# A minibinder against a Nostocales LuxR family regulator

The starting design was a 64-residue minibinder with one strand and two helices, modelled in complex with a LuxR family transcriptional regulator from Nostocales. All structures and outcomes here are computational predictions, plausible estimates rather than measured results.

Target sequence: MAKTLHSIFEAIAHVETEQELQQALMETISLHFGVHHWGISFIEQQFLTGIEIPEIPAVCLEANPVGSYVVERHAPTHELLVLAPEDWKNFCTRHEHVMTGPIVCDGRLVGTLNFARDPGSPPFNNNDLADLSALCIHLSAKIATLQAKWNMVKPITECPLTARELEIAELVAQGLTNGEIASQLWISQNTVKQSLKRMFKKLGVSARAEMVAKLHQGQILPEH

Starting binder: MKRYIRVLSYSPENEPEQQKITKEYEEKSEEIKKSKDASRWLALYRAEKDYDKLMFELWLKIFF

Predicted complex (target, then binder):
């Protein structure tokens, strides 16, 4: 009965990057769950969330009744368990049915897995919800593993800076203070200070301005 | 106030645009790697963040 779902779990177990996770999941989730659209949304800043969200706060877990349920309970649900059908149609006209599950690492919600079916589709049932719950467990474990590796992997072999250190370097280049960097990355200000000290040593510089100048030394643009 | 979100998503109607965004990112990344100086490191990081933003914006169209 769950053999197709087991093949999805086996594919997840073998991935070592988020790009590989995307490739392993592509159409396979859509075929197993009978959904037209799916997405994993990561809300944890430490997990490479360097995109500023436009003024759509409803991105939407907090304004979305299905998403709000998952945020509050760390448990999967679909729209018919949280809203009457007529209320769902007033909220969302684009999708007939939606189902959302939590991605949880060490008791902390770091994202959601979201499914949507187009108009004319049957509603999600208890078997769909159970399968989603199992998938969220496997994804949560894999994402925790990938996140742990992120702090250890350098972007390229010739770069002396780690991925975390490049993150800090970018924020420095944007003009953030150590306190602002610490807040954004959810680490202590002392950790930021120590990281910068190591980065300066690695780059052979002695100040933030020197670091920014070195990392922006680049292609020589033609002059007239 | 500001929240940064990254996504991994699939939709048949968005697949051509996802492929285009991915191809453009890969091409930009390979071009940046041709440089040998330290500026390539931050440029690669920025290219990845631009990719994440475009993929997130596409995902928003699926759900909202």
């Amino acid at each position: 009965m769950a053999k197709t779902l087991h093949s999805i779990f086996e594919a997840i177990a073998h991935v070592e990057t988020e790009q590989e996770l995307q490739q392993a999941l592509m159409e396979t989730i859509s075929l197993h769950f009978g959904v037209h659209h799916w997405g994993i949304s990561f809300i944890e800043q430490q997990f490479l969330t360097g995109i500023e969200i436009p003024e759509i706060p409803a991105v939407c877990l907090e304004a979305n009744p299905v998403g709000s349920y998952v945020v509050e309970r760390h448990a999967p649900t679909h729209e018919l368990l949280v809203l009457a059908p007529e209320d769902w149609k007033n909220f969302c006209t684009r999708h007939e049915h939606v189902m959302t599950g939590p991605i949880v690492c060490d008791g902390r919600l770091v994202g959601t897995l979201n499914f949507a079916r187009d108009p004319g589709s049957p509603p999600f049932n208890n078997n769909d919800l159970a399968d989603l719950s199992a998938l969220c467990i496997h994804l949560s474990a894999k994402i925790a593993t990938l996140q742990a590796k992120w702090n250890m992997v350098k972007p390229i072999t010739e770069c002396p800076l780690t991925a975390r250190e490049l993150e800090i370097a970018e924020l420095v280049a944007q003009g953030l203070t150590n306190g602002e960097i610490a807040s954004q990355l959810w680490i202590s200000q002392n950790t930021v200070k120590q990281s910068l000290k190591r980065m300066f040593k690695k780059l052979g510089v002695s100040a933030r301005a020197e670091m920014v100048a070195k990392l922006h030394q680049g292609q020589i643009l033609p002059e007239h | 106030m500001k929240r940064y979100i990254r996504v991994l998503s699939y939709s048949p109607e968005n697949e051509p645009e996802q492929q285009k965004i991915t191809k453009e990112y890969e091409e930009k990344s390979e071009e940046i790697k041709k440089s040998k100086d330290a500026s390539r490191w931050l440029a690669l990081y920025r290219a990845e963040k631009d990719y994440d933003k475009l993929m997130f914006e596409l995902w928003l169209k699926i759900f909202f």

The binder's strand paired with a target strand, forming backbone hydrogen bonds from R6, L8 and Y10 to target F42, I40 and W38. Its second helix began against the target helix around E170 and ended near target H37 and R94.

Below, residues belong to the binder unless assigned to the target. Each candidate was made from and compared with the baseline, the best design at that point.

## Around the end of the paired strands

K61E ranked about level with the starting design. This position, late in the second helix, bonded to target R94 through its backbone, which glutamate did as well as lysine. That may explain why reversing the charge mattered so little. The change was not kept.

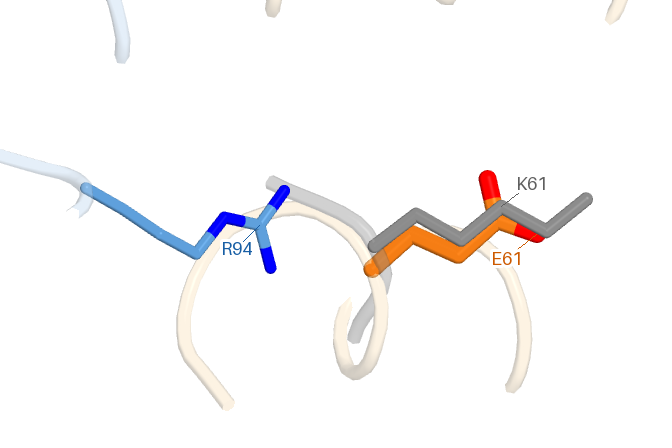
K61E beside target R94, with the old side chain gray, the new one orange and target residues blue. Dashes in these pictures mark polar contacts in a single prediction; a bond that most other predictions lack is treated as absent in the text.

Y10Q also made no clear difference to the ranking and was set aside. Tyrosine had rested against target M26, E27, S30 and W38. Glutamine kept the backbone pairing and packing with target W38 and hydrogen-bonded to target S30 and W38, so polar contacts apparently made up for the lost ring.

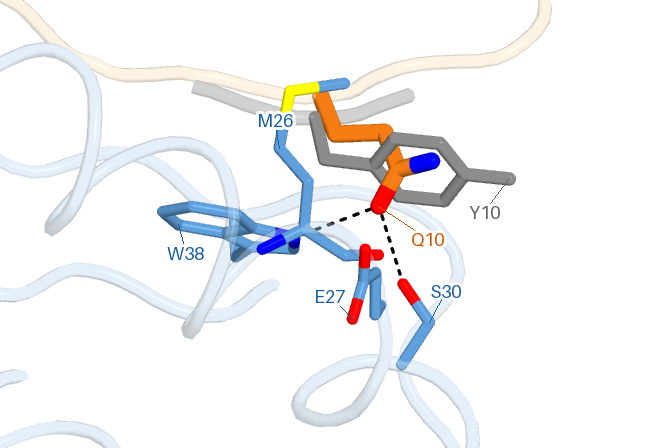
Y10Q with target M26, E27, S30 and W38.

## The second helix and the loop before it

D37S ranked far higher and became the baseline. In this loop, aspartate had only grazed target Q217 and G218, and serine only grazed target E170. However, the binder shifted: K2 and Y4 gained backbone hydrogen bonds with target Q46 and E44, extending the strand pairing, while W41 and L42 lost some packing. Removing a negative charge near acidic target E170 may have allowed this arrangement.

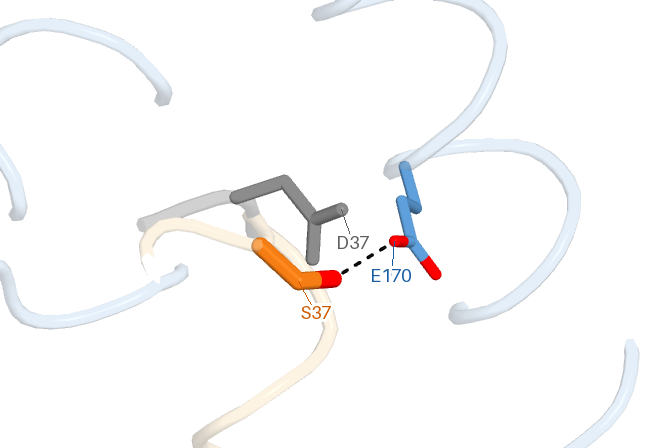
D37S near target E170, with the old binder laid onto the new pose.

The calculation favored E48R/K49L, and both changes were carried forward. Position 48 had no consistent target contact before or after, while position 49 moved from target I51 to I53. W59 also gained packing against target W38 and G39. Leucine plausibly suited the nonpolar isoleucines better than lysine, but neither change was tested alone.

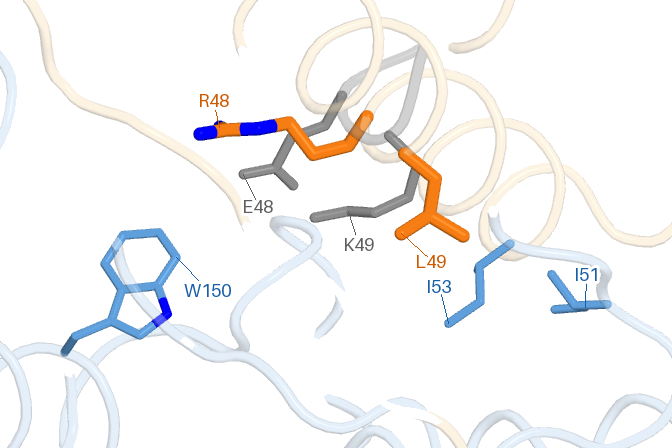
E48R/K49L with target I51, I53 and W150.

## Both ends of the binder strand

Y10G was predicted to bind much more weakly, so tyrosine stayed. Glycine preserved the backbone bond with target W38 but had no side chain to cover target M26, E27 and W38. Given the tolerance for glutamine, this position seemed to need a side chain, though not necessarily an aromatic one. Glycine's flexibility also tends to weaken strands.

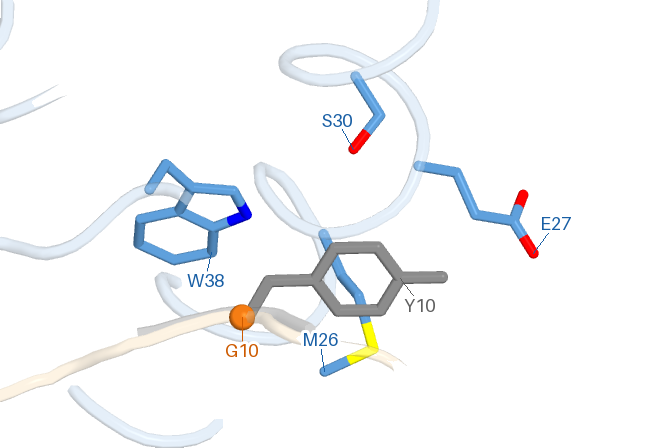
Y10G with target M26, E27, S30 and W38.

R3E was predicted to stabilize the complex and joined the baseline. Arginine had brushed several target residues, including I43, E44 and Q45, without settling on any. Glutamate lay against target I43 and hydrogen-bonded to target Q45, suggesting that the shorter side chain fitted better.

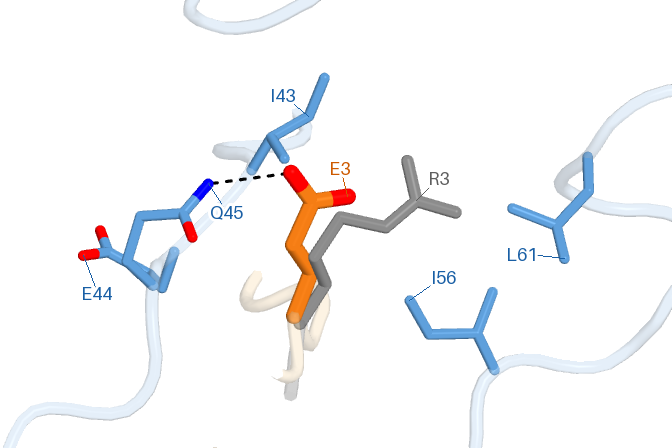
R3E among target I43, E44, Q45, I56 and L61.

Y10G, tried again on this new baseline, ranked far lower and was dropped. The backbone bond again survived while packing against target M26, E27 and W38 vanished, reinforcing the inference that pairing alone was insufficient here.

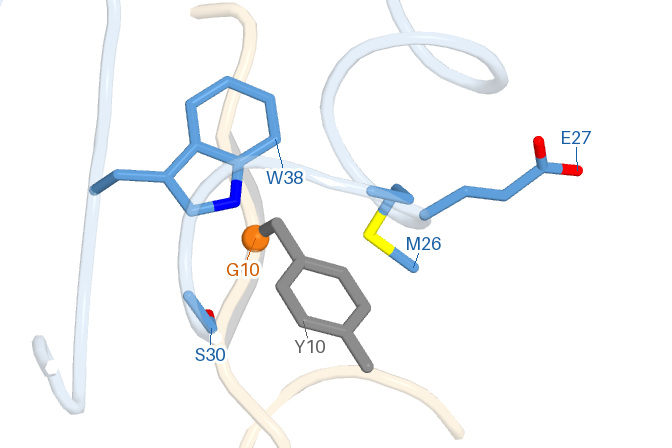
Y10G beside target M26, E27, S30 and W38.

## Near the binder's termini

W59F was disfavored by the calculation and left out. Near the end of the second helix, tryptophan had spanned target H37, W38 and G39, whereas phenylalanine reached only target G39. The larger ring system probably covered this stretch of strand better.

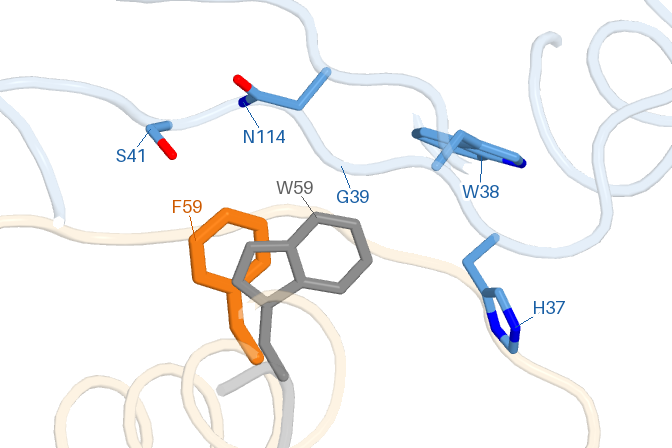
W59F with target H37, W38, G39, S41 and N114.

With M1Y the design ranked lower, and methionine was retained. It had touched target Q45, E158 and P160, bridging parts of the target far apart in sequence. Tyrosine met target Q45 and F47 instead, perhaps because its rigid ring could not follow the same path.

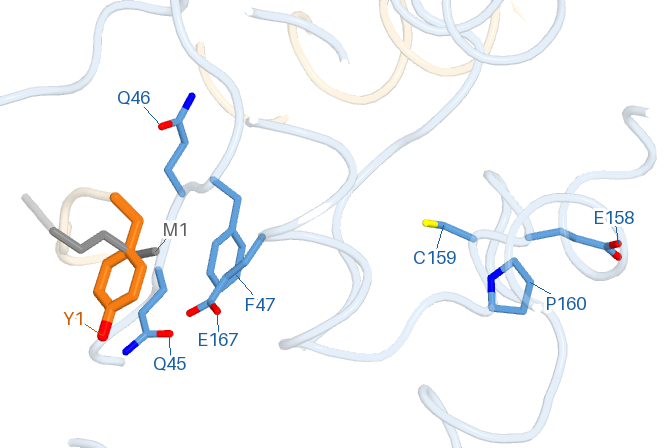
M1Y near target Q45, F47, E158 and P160.

## The middle of the strand and the first helix

L8F was predicted to destabilize the complex and was not adopted. Leucine had nestled among target E18, Q22 and W38. Phenylalanine kept the backbone bond with target I40 but exchanged target E18 for M26. The binder shifted and S9 lost its backbone bond to target Q22, as though the ring needed extra room.

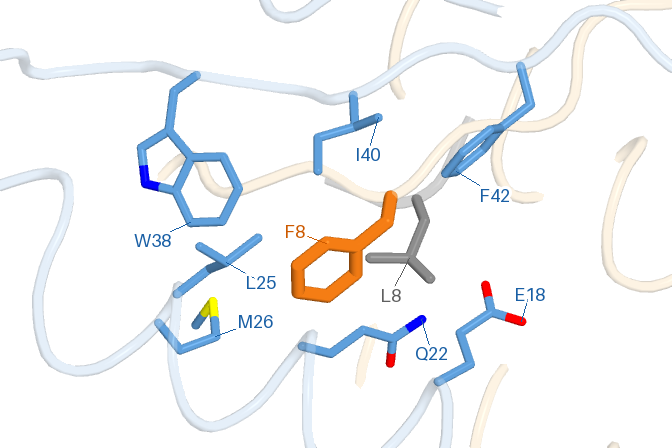
L8F among target E18, Q22, M26, W38 and I40.

E26A left the ranking essentially unchanged, and the baseline stood. Neither side chain at this first-helix position made lasting contact with the target, consistent with a site that contributed little to the interface.

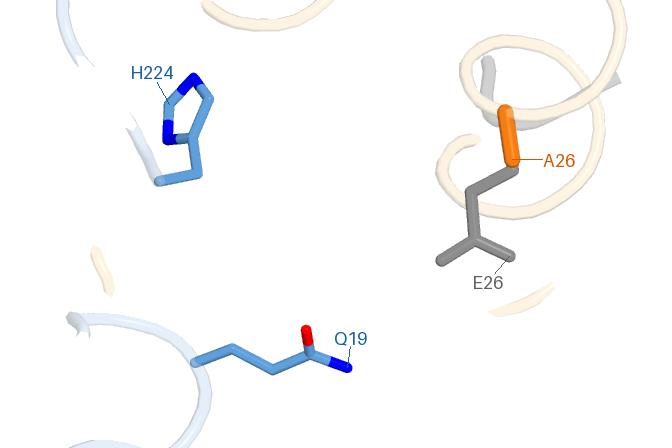
E26A with target Q19 and H224.

The calculation strongly disfavored L8E, so leucine remained. Glutamate held the backbone bond with target I40 and still touched target Q22, but it lost target E18 and W38 as the binder moved. Placing a negative charge near the target's glutamate and tryptophan was probably costly.

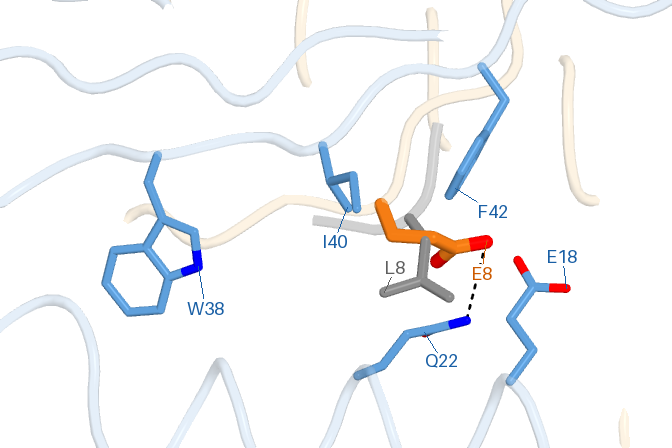
L8E with target E18, Q22, W38, I40 and F42.

I5Y ranked far lower and was discarded. Isoleucine had sat against target S41 and I56, and tyrosine reached target I43, C60 and L61 as well. Yet the binder shifted, and L8 lost its contact with target W38. The bulky ring may have displaced the strand, a reminder that more contacts need not mean a better fit.

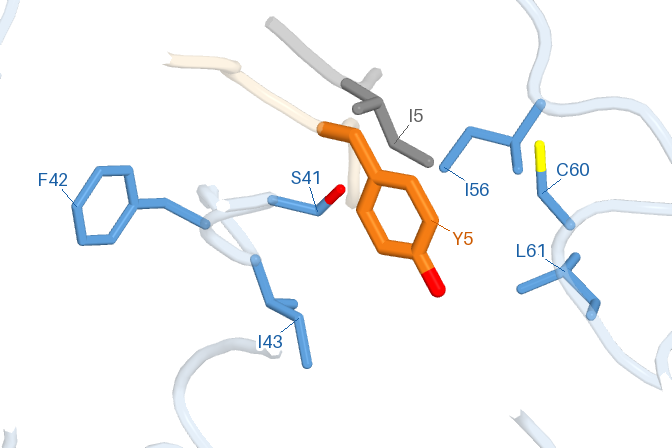
I5Y among target S41, I43, I56, C60 and L61.

## Along the second helix and the early strand

W41Y/L60Q was predicted to bind more weakly, and neither change was kept. Tryptophan had lain across target L166, A169, E170, A173 and I220, with a backbone bond to target E170. Tyrosine retained only target L166. At position 60, glutamine lost leucine's glancing contact with target P57 and C60. Uncovering the largely nonpolar patch under W41 is a plausible cause, but the two effects could not be separated.

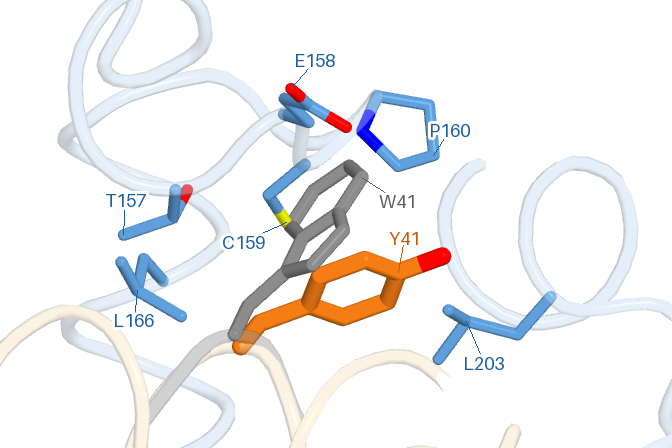
W41Y near target E158, P160, L166 and L203, with the old binder laid onto the new pose.

Y4H ranked lower than the baseline and was passed over. Histidine preserved the backbone pairing and packing with target E44 and added a hydrogen bond to it, but lost tyrosine's contacts with target I53 and P54. The polar bond apparently did not repay the nonpolar packing.

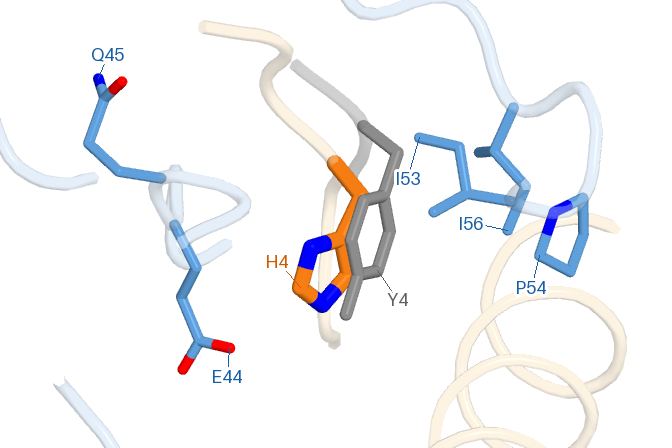
Y4H with target E44, I53 and P54.

Y45M was disfavored, leaving the baseline intact. Tyrosine had pressed against target F47, L48 and L221 and hydrogen-bonded to the backbone of target F47. Methionine touched only target L48, so the missing ring, hydroxyl or both probably accounted for the decline.

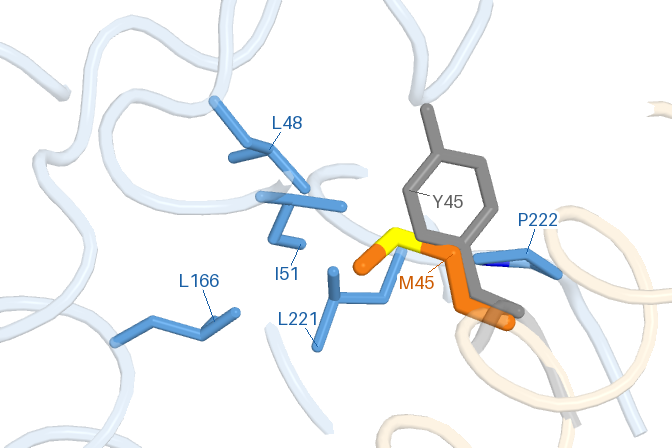
Y45M near target L48, I51 and L221, with the old binder laid onto the new pose.

R6F was predicted to destabilize the complex greatly and was rejected. Arginine had formed salt bridges with target E18 and E44 while pairing with and leaning on target F42. The variant could not be placed reliably on the target, so its contacts are unknown, but losing the positive charge between those glutamates is a likely explanation.

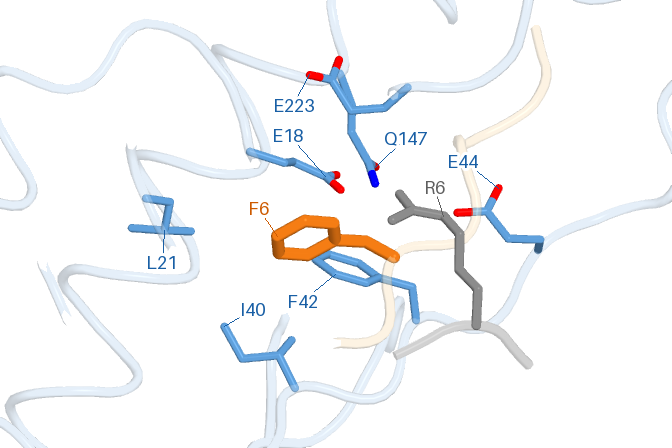
R6F near target E18, F42 and E44, with the variant laid onto the earlier design's pose.

## The interface as a whole

The best design carried R3E/D37S/E48R/K49L. It ranked far higher than the start, and its interface was predicted with confidence.

Final binder: MKEYIRVLSYSPENEPEQQKITKEYEEKSEEIKKSKSASRWLALYRARLDYDKLMFELWLKIFF

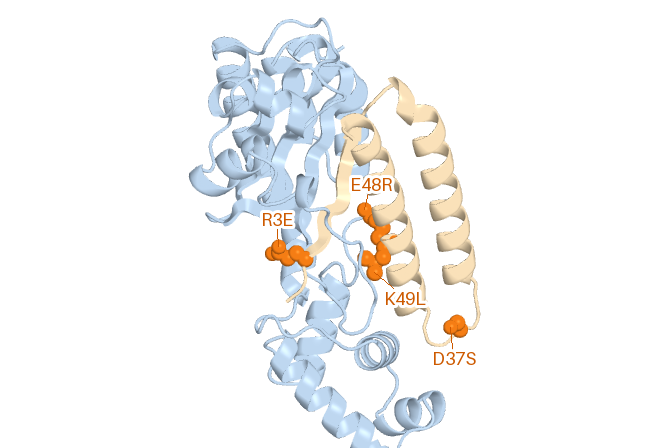
The final complex, with the target pale blue, the binder pale orange and side chains that differ from the start as orange spheres.

The predictions favored a binder strand paired along the target from W38 to Q46, with side chains matched to each site. These were glutamate at position 3 for target Q45, tyrosine at 4 for target I53 and P54, and arginine at 6 for target E18 and E44. Positions 5 and 8 did best with medium-sized aliphatic residues, while position 10 accepted tyrosine or glutamine.

Beyond the strand, they favored methionine at 1, a small neutral serine at 37, tyrosine at 45 and tryptophan at 59. Arginine at 48 with leucine at 49, and tryptophan at 41 with leucine at 60, were supported only as pairs. Positions 26 and 61 tolerated the changes tried. The calculations argued against bulky rings at 5 or 8, negative charge at 8, glycine at 10, trading away the salt bridges at 6, and shrinking the aromatic side chains at 4, 45 and 59.